Student: The target is a virion structural protein from unclassified Caudoviricetes, possibly just one domain of it.

Target sequence: MAITIPYTRLASFKNLDKNLRWGQAFHSHMELHKITNPEDKEWCDKLWNADDRTAADLLASVVDYNN

Starting antibody Fv: VH: EVQLVESGGVLVKPGGSLKLSCAASGFTFSNYIMSWVRQTPEKRLEWVATITSSGDTIYYTDDVKGRFTVSRDNARNNLFLQMSHLRSEDTGIYYCSRPSVLPKAGFWGRGTTLTVSS VL: DIQMTQSPTSLSVSVGETVTITCRISENIGHLLAWYQQKEGKSPQLLVYAADLLADGVPSRFSGSGSGTQYSLKINSLQSEDFGNYYCQHEIIKSTTFGGGTKVEIK

Co-folded model of the target and the binder:
């Protein structure tokens, strides 16, 4: 139902594509375009359209810190 | 404009107790893990503790376990550090910190100075 | 426990010089390494995160590099406002470790 991002996936991710904002690069890395559940898709679309500050806020709300 | 404002640092005798506060604004505080970091008089930086966004889990550096407790009030955007059995090596500037793991998340407050001296 | 060795401990340099600060870490940490700048009387400010990504507002004369157990911060054509202390940081949720710091001061 709610999207959850593993901390280890976030912590190991590095934006290597200079043409993408961080949120877009992470969205692509996690293949979030494949998520079709309406509530989760809305969150994913927000991440894609976010500037870096907004992306940090969006991710902070869904990170699973179980290391 | 992210702001973290620490307060409560004073001179305390060894063995004493003190509670530090950190007021947060400019971001959704309840979404973020938060940390306490201290800077010794020798300018070394030492991590003290990290608390999860919900406050359910707290991780401490070994030398403060059993003496320090971290808590947070997400409704009022406050982070706290309760200290007891203070030692001279606890002397330093205490910073409230939002960790840097998330993009542009890294931010430190202005610090509050604790001196532990007889 | 993760050990972090930052070198050099201090640098005495002139404006316009290029400096390199190194952080060696006892274990491979991926790229969870940050660099902070602390000017006298101020709190630390983020310069680099994820080993080589510049924080907002940081001039392009700063760059981070490295992987595994060794990381570097480079300052090309150092400016007068760049004098201060620099710290590397490895941060994971259960613990955080800092390098011992590098003081960069006027020759």
């Amino acid at each position: 139902m709610a999207i959850t991002i593993p901390y280890t996936r976030l912590a190991s991710f590095k934006n290597l594509d200079k043409n993408l904002r961080w949120g877009q690069a992470f969205h692509s890395h996690m293949e979030l375009h494949k998520i079709t559940n309406p509530e989760d898709k809305e969150w994913c679309d927000k991440l894609w359209n976010a500037d870096d500050r907004t992306a940090a806020d969006l991710l902070a709300s869904v990170v699973d810190y179980n290391n | 404009e992210v702001q973290l404002v620490e307060s409560g640092g004073v001179l305390v005798k060894p063995g004493g107790s003190l509670k530090l506060s950190c007021a947060a604004s400019g971001f959704t505080f309840s979404n973020y893990i938060m940390s306490w970091v201290r800077q010794t008089p020798e300018k070394r930086l030492e991590w003290v503790a990290t608390i999860t966004s919900s406050g359910d889990t707290i991780y401490y550096t070994d030398d403060v376990k059993g003496r320090f407790t971290v808590s947070r009030d997400n409704a009022r955007n406050n982070l706290f550090l309760q200290m007891s059995h203070l030692r001279s090596e606890d002397t330093g500037i205490y910073y409230c910190s939002r960790p840097s793991v998330l993009p542009k998340a890294g931010f430190w407050g202005r610090g509050t100075t604790l001196t532990v001296s007889s | 426990d993760i050990q972090m060795t930052q070198s050099p401990t201090s640098l005495s340099v002139s404006v316009g010089e290029t400096v390199t600060i190194t952080c060696r870490i006892s274990e491979n940490i991926g790229h969870l390494l940050a660099w902070y700048q602390q000017k006298e009387g101020k709190s630390p400010q983020l310069l680099v995160y994820a080993a080589d990504l510049l924080a907002d507002g940081v001039p392009s004369r700063f760059s981070g590099s490295g992987s595994g157990t060794q990381y570097s911060l480079k300052i090309n054509s150092l400016q007068s406002e760049d004098f201060g202390n620099y710290y590397c940081q490895h941060e994971i949720i259960k613990s955080t470790t800092f390098g011992g710091g590098t003081k960069v001061e006027i020759k």

Tutor: All structures and binding effects here are model predictions, and experiments could show something different.

Student: Numbering sequentially along the heavy (H:) and light (L:) chains, take H:N31H. The starting design has no reliable pose, so H:Asn31 has no contacts to assign. Which way does predicted binding move?

Tutor: Upward, making this mutant the current lead. H:His31 hydrogen-bonds to target Asp57 and rests against Ala60 and Ser61, which may help anchor CDR-H1 on that helix.

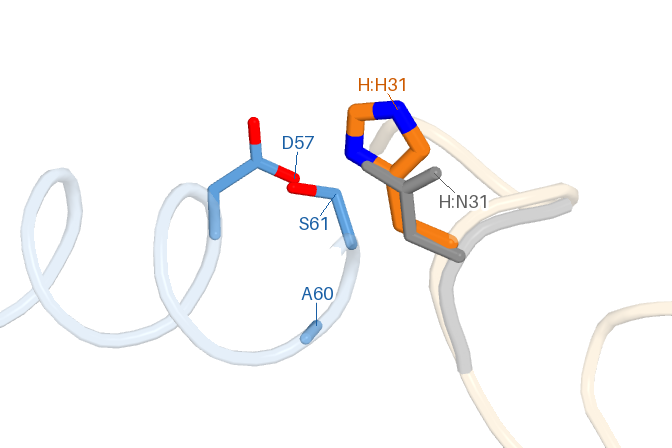
H:N31H beside target Asp57, Ala60 and Ser61, with the old side chain gray, the new one orange and target residues blue. The close-ups each come from a single predicted structure, whose polar contacts are dashed; the text counts only contacts that most of the models share.

Student: H:Ile33 and L:Ile93 both contact target Tyr65, and the L:Ile93 backbone hydrogen-bonds to Tyr7. Is H:I33P+L:I93G predicted to strengthen or weaken binding?

Tutor: To weaken it greatly, leaving no dependable pose. Both mutations reduce hydrophobic cover for Tyr65 and alter backbone flexibility, so either could be responsible.

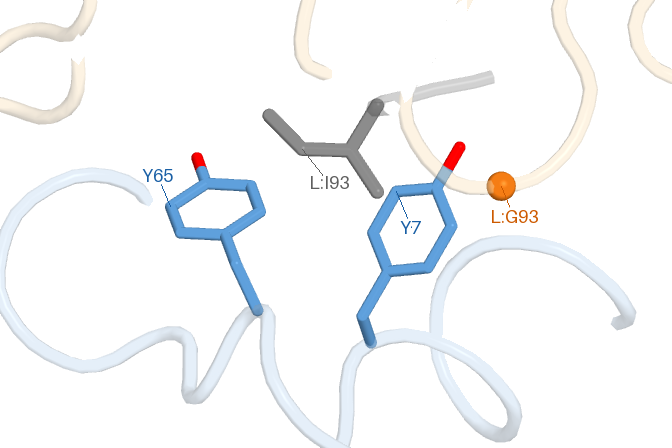
L:I93G laid onto the lead's pose, with target Tyr7 and Tyr65.

Student: L:Asp52 forms a salt bridge with target Lys14. Should L:D52Y keep, gain or lose binding?

Tutor: It is likely to lose binding, and its placement becomes uncertain. Tyrosine cannot supply the negative charge that Lys14 appears to favor.

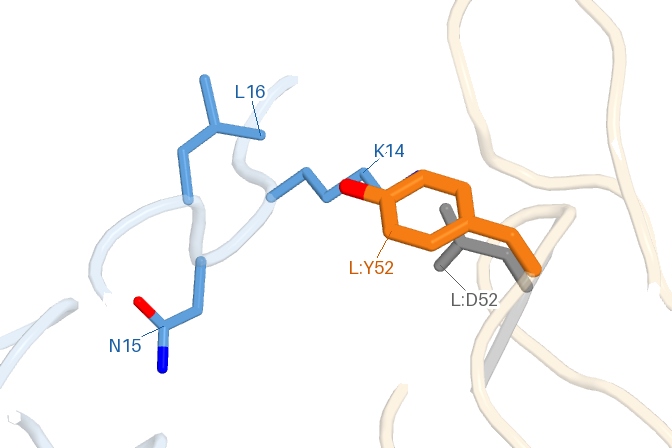
L:D52Y laid onto the lead's pose, with target Lys14, Asn15 and Leu16.

Student: Back to the two isoleucines against target Tyr65. Where does H:I33L+L:I93S take predicted binding?

Tutor: Downward, with no convincing pose. Leucine stays hydrophobic but branches differently, while serine is small and polar. Either might fit the tyrosine ring less well.

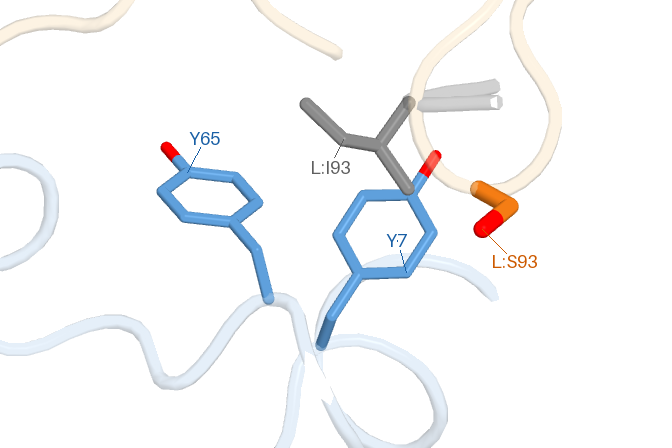
L:I93S laid onto the lead's pose, with target Tyr7 and Tyr65.

Student: H:Tyr32 lies against target Asp57 and Ala60 and hydrogen-bonds to the Asp57 backbone, while L:Glu91 grazes Tyr7. Is H:Y32S+L:E91D predicted to bind more strongly or more weakly?

Tutor: Far more weakly, and the model cannot place it reliably. I suspect the lost aromatic ring, though the shorter acid may also contribute.

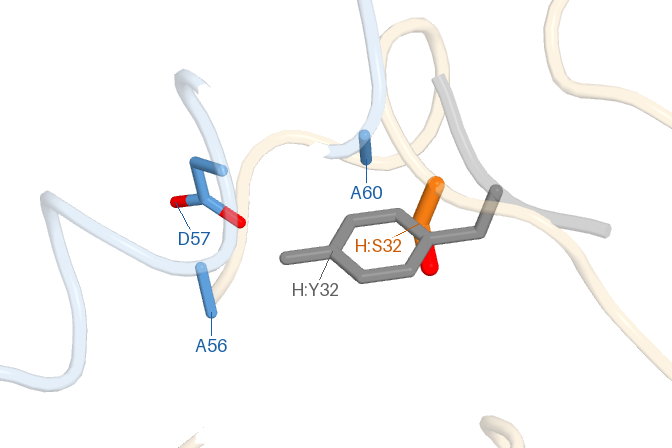
H:Y32S with target Ala56, Asp57 and Ala60.

Student: The H:Gly26 backbone hydrogen-bonds to target Arg53. Is H:G26Q expected to keep, gain or lose binding?

Tutor: To keep it, and the lead stands. H:Gln26 makes no lasting target contact, which suggests that this bond is dispensable.

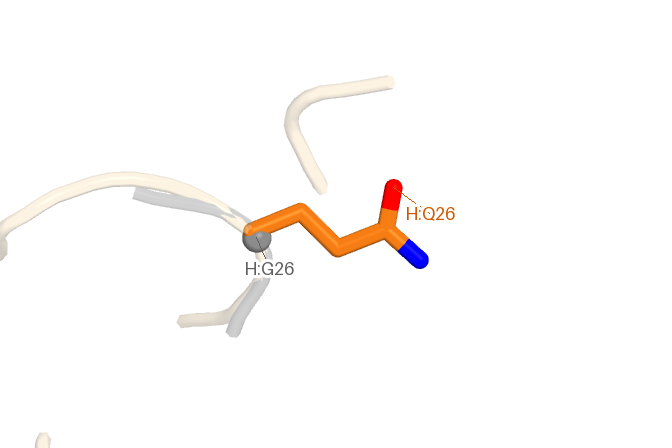
H:G26Q, with no target residue close enough to draw.

Student: H:Thr28 hydrogen-bonds to target Asp57, and H:Lys104 lies against target Asp52 in a salt bridge. Which way does H:T28A+H:K104S move the prediction?

Tutor: Nowhere much, so neither mutation is kept. H:Ala28 loses contact, H:Ser104 only brushes target Asp52, and the bonds from H:His31 to Asp57 and H:Tyr32 to its backbone disappear. New links may compensate: H:Tyr32 bonds to the Asp57 side chain, L:Tyr49 to target Asp52, and L:Asp52 pairs with target Lys18.

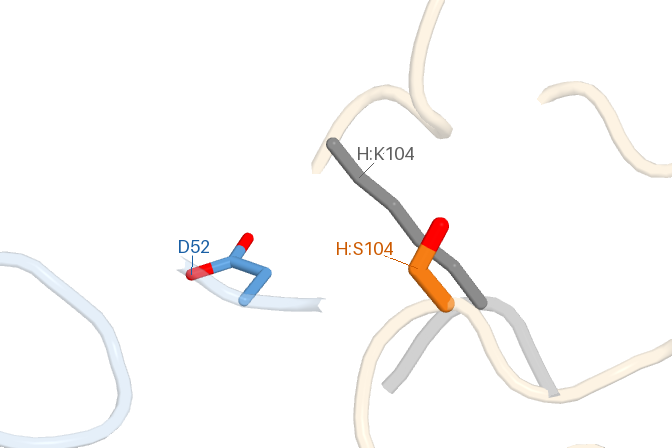
H:K104S with target Asp52.

Student: H:Leu102 nestles among target Leu10, Ala56 and Ala60. Is H:L102W predicted to strengthen or weaken binding?

Tutor: To weaken it sharply, with no trustworthy pose. The patch is hydrophobic, but probably too cramped for tryptophan's double ring.

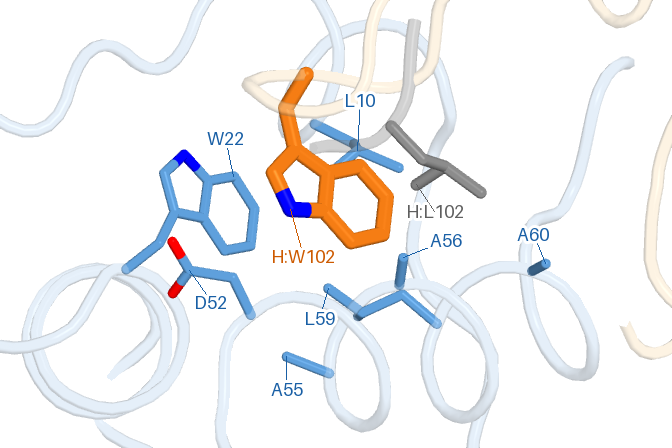
H:L102W amid target Leu10, Trp22, Ala56, Leu59 and Ala60.

Student: H:Pro103 contacts target Trp22 and Ala56, and L:Asp52 pairs with Lys14. What is expected of H:P103E+L:D52H?

Tutor: A loss of binding and an unresolved pose. Glutamate would bring charge to a nonpolar contact near target Asp52, while histidine gives up the salt bridge. Both are plausible costs.

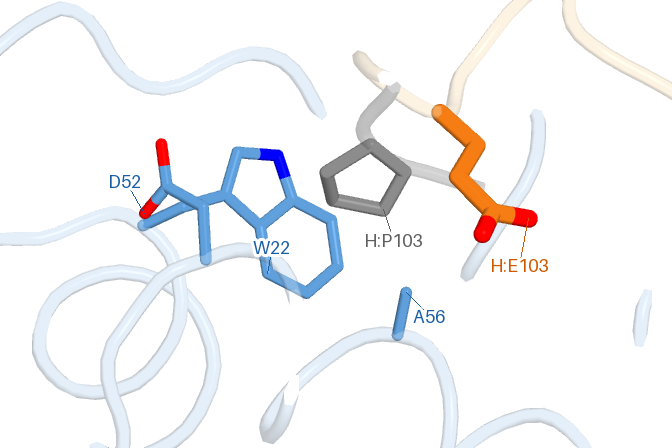
H:P103E laid onto the lead's pose, with target Trp22, Asp52 and Ala56.

Student: H:Y32S+H:P103E replaces the tyrosine on target Asp57 and Ala60 and the proline on Trp22 and Ala56. Which way does predicted binding go?

Tutor: Down, again without a reliable pose. Both rings probably supply useful packing, although neither mutation is tested alone.

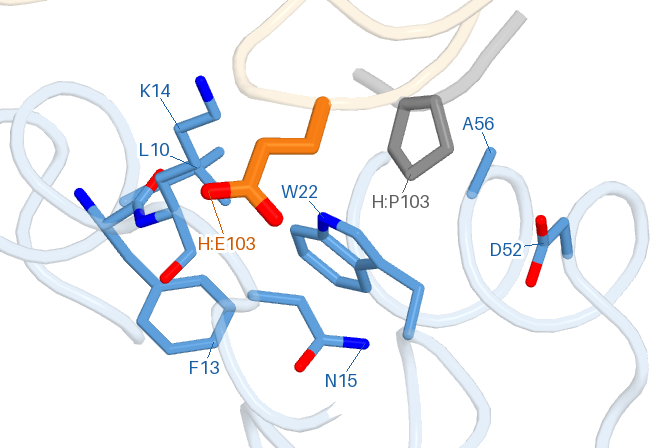
H:P103E laid onto the lead's pose, with target residues including Trp22, Asp52 and Ala56.

Student: H:Ile33 rests on target Tyr65, and L:Ile92 skims Tyr7. Is predicted binding stronger or weaker with H:I33N+L:I92F?

Tutor: Weaker, and the pose is uncertain. Asparagine may be too polar to cover Tyr65, or phenylalanine too bulky for CDR-L3.

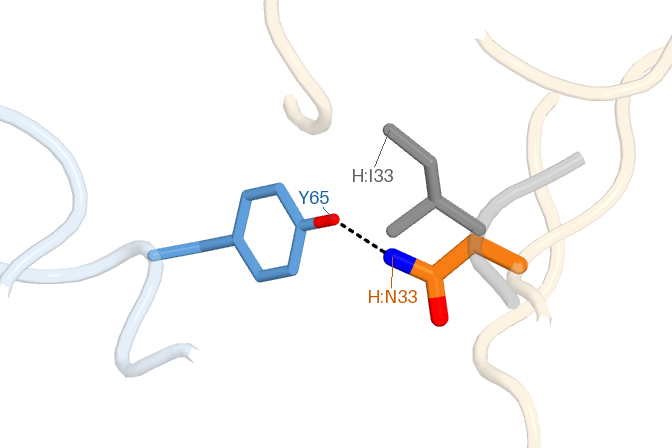
H:I33N with target Tyr65.

Student: H:Tyr32 contacts target Asp57 and Ala60, whereas H:Ser53 has no steady partner. Should H:Y32W+H:S53N keep, gain or lose binding?

Tutor: It is likely to gain, and becomes the current lead. H:Trp32 spans target Ala56, Asp57 and Ala60 and hydrogen-bonds to the Asp57 side chain, while H:Asn53 lightly touches Ala60 and Tyr65. L:Ala50 meets Lys14, though H:Thr28 loses its Asp57 bond and H:Pro103 leaves Ala56. The broader ring plausibly covers the helix better, but the credit belongs to the pair.

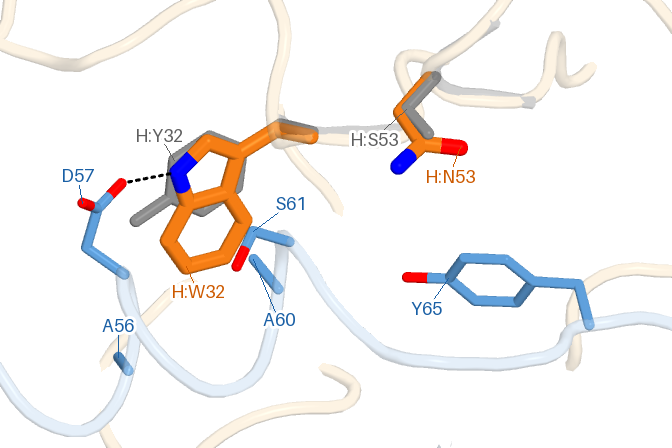
H:Y32W+H:S53N with target Ala56, Asp57, Ala60, Ser61 and Tyr65.

Student: L:His31 sits against target Ser12 and Lys14, and L:Ile92 just reaches Tyr7. Where does L:H31K+L:I92R move predicted binding?

Tutor: Downward. L:Lys31 puts positive charge near target Lys14, suggesting repulsion, and L:Arg92 finds no stable partner. H:Asn53 gains a bond to the Ala60 backbone, but the H:His31 bond to Asp57 and the L:Ala50 contact with Lys14 are lost.

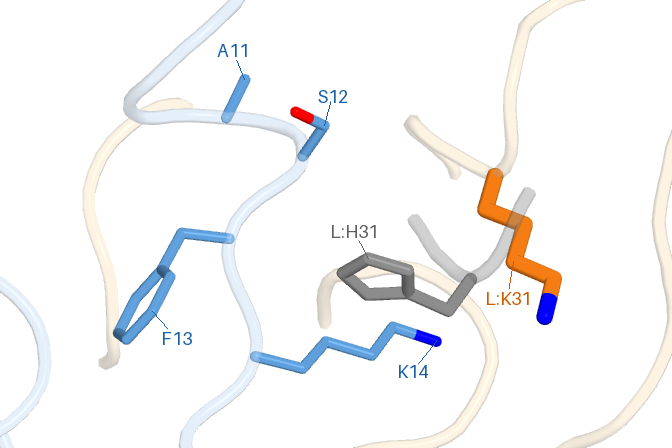
L:H31K with target Ala11, Ser12, Phe13 and Lys14.

Student: In the current lead, H:Leu102 contacts target Leu10, Ala56, Leu59 and Ala60, while H:Lys104 only grazes target Asp52. Is H:L102P+H:K104R predicted to strengthen or weaken binding?

Tutor: To strengthen it, so both mutations carry forward. The pose shifts: H:Pro102 meets target Tyr7 and Leu10, and H:Arg104 lies along Asp52, Arg53 and Ala56. H:Val101 trades Tyr7 for Leu59, the H:Ser100 backbone bonds to Tyr7, and H:Thr28 regains Asp57. H:Gly26 releases Arg53, and H:His31 leaves Ala60. A stiffer loop and wider packing may outweigh the like charges of H:Arg104 and target Arg53.

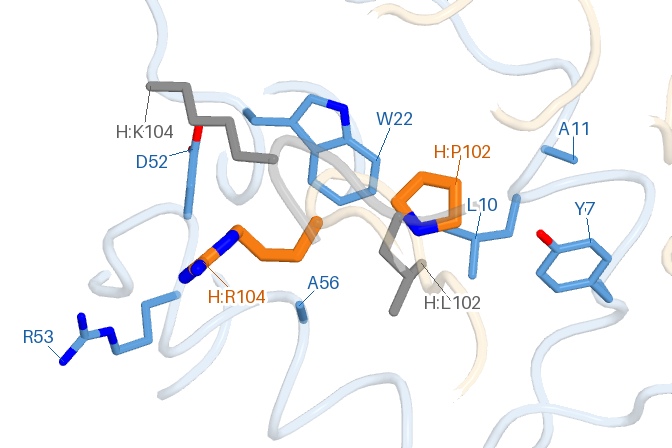
H:L102P+H:K104R with target Tyr7, Leu10, Trp22, Asp52, Arg53 and Ala56.

Student: L:Thr96 has no consistent target contact. Is L:T96W expected to keep, gain or lose binding?

Tutor: To keep it, leaving the lead unchanged. Even tryptophan makes no steady contact here, so the position seems to lie outside the interface.

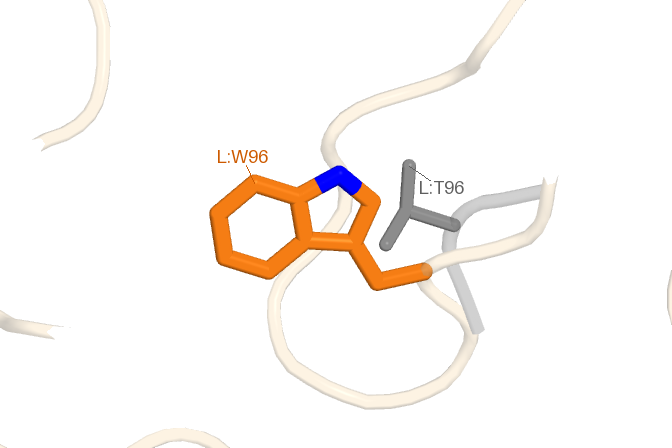
L:T96W, with no target residue near enough to show.

Student: H:Thr28 hydrogen-bonds to target Asp57, and H:Val101 fits against Ala56, Leu59 and Ala60. Which way does H:T28N+H:V101I move predicted binding?

Tutor: Downward. H:Asn28 keeps the bond and leans on Asp57, but H:Ile101 retains only Ala60. H:Ser100 and H:Pro102 lose Tyr7, and H:His31 loses its bond to the Asp57 backbone, despite new packing of H:His31 on Asp57 and L:Leu32 on Ala11. Isoleucine's extra carbon may unseat CDR-H3.

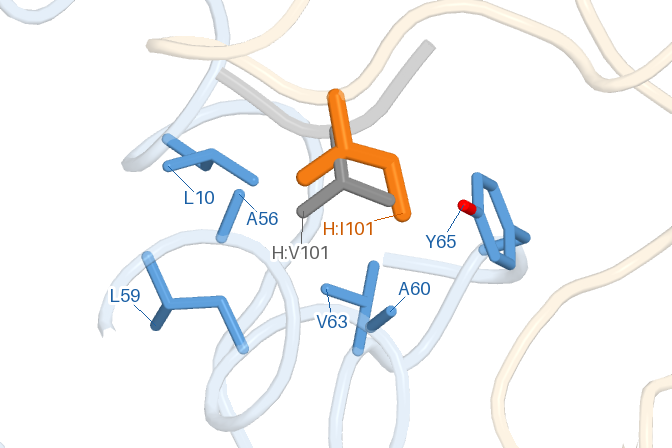
H:V101I with target Leu10, Ala56, Leu59 and Ala60.

Student: Take H:V101Y alone, replacing that valine against target Ala56, Leu59 and Ala60. Is predicted binding stronger or weaker?

Tutor: Much weaker, with no credible pose. Together with the isoleucine mutant, this suggests little room beyond valine.

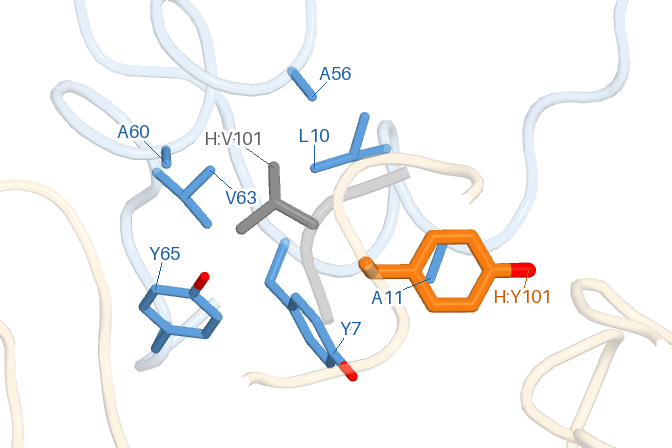
H:V101Y amid target Tyr7, Leu10, Ala56, Ala60 and Tyr65.

Student: H:His31 now hydrogen-bonds to the side chain and backbone of target Asp57, touches Ser61 and shares a backbone bond with it. The H:Ser100 backbone bonds to Tyr7. Should H:H31N+H:S100A keep, gain or lose binding?

Tutor: It is likely to gain, and takes the lead. H:Asn31 keeps just the Asp57 backbone bond and the packing against Ser61, H:Ala100 has no steady contact, and H:Pro102 moves from Tyr7 to Trp22. These contacts do not readily explain the gain. Since histidine helps in the starting design, either the preference at H:31 depends on context or the alanine drives the improvement.

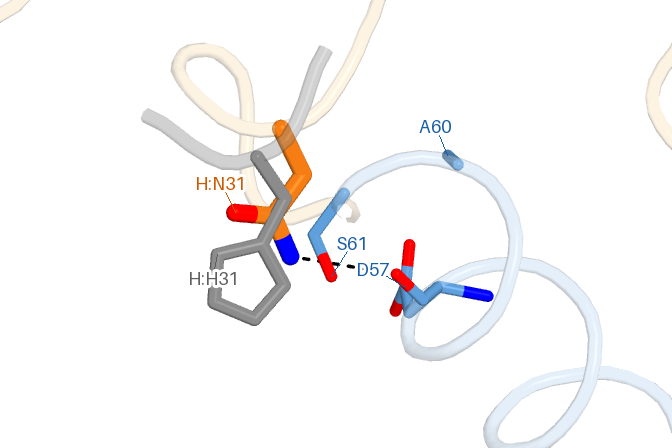
H:H31N with target Asp57, Ala60 and Ser61.

Student: Which design is best overall?

Tutor: That last mutant, with far better predicted binding than the start and a confidently modelled interface. It carries H:Y32W+H:S53N+H:S100A+H:L102P+H:K104R, with H:Asn31 restored and the light chain unchanged.

Final sequence: VH: EVQLVESGGVLVKPGGSLKLSCAASGFTFSNWIMSWVRQTPEKRLEWVATITNSGDTIYYTDDVKGRFTVSRDNARNNLFLQMSHLRSEDTGIYYCSRPAVPPRAGFWGRGTTLTVSS VL: DIQMTQSPTSLSVSVGETVTITCRISENIGHLLAWYQQKEGKSPQLLVYAADLLADGVPSRFSGSGSGTQYSLKINSLQSEDFGNYYCQHEIIKSTTFGGGTKVEIK

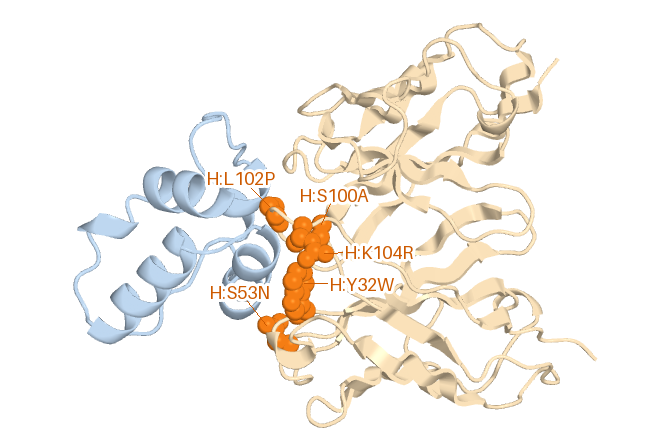
The final complex, with the target pale blue, the binder pale orange and side chains that differ from the start as orange spheres.

Student: What does this target want from a binder?

Tutor: The predictions favor close coverage of the target helix around Ala56, Asp57 and Ala60. That means a large aromatic at H:32, with tryptophan also bonding to Asp57, and polar residues at H:31 and H:53 to engage the helix backbone. In CDR-H3 they favor compact nonpolar side chains: H:Val101 against target Leu59 and Ala60, H:Pro102 against Leu10 and Trp22, and H:Pro103 against Trp22 and the helix. H:Arg104 extends this along target Asp52 and Arg53.

They also favor keeping H:Ile33 and L:Ile93 around target Tyr65, where L:Lys94 adds packing and a bond to Asn66, with L:Leu32 against Tyr7 and Ala11. Around target Lys14, they favor an acid at L:52, with L:His31 and the L:Ala50 backbone bonding to that stretch of the target.

The clearest things to avoid are bulky aromatics at H:101 or H:102 and losing the L:Asp52 charge. On evidence from paired mutations only, the predictions also disfavor serine at H:32, glutamate at H:103, lysine at L:31 and replacing the isoleucines beside Tyr65. The mutations at H:26 and L:96 make little predicted difference.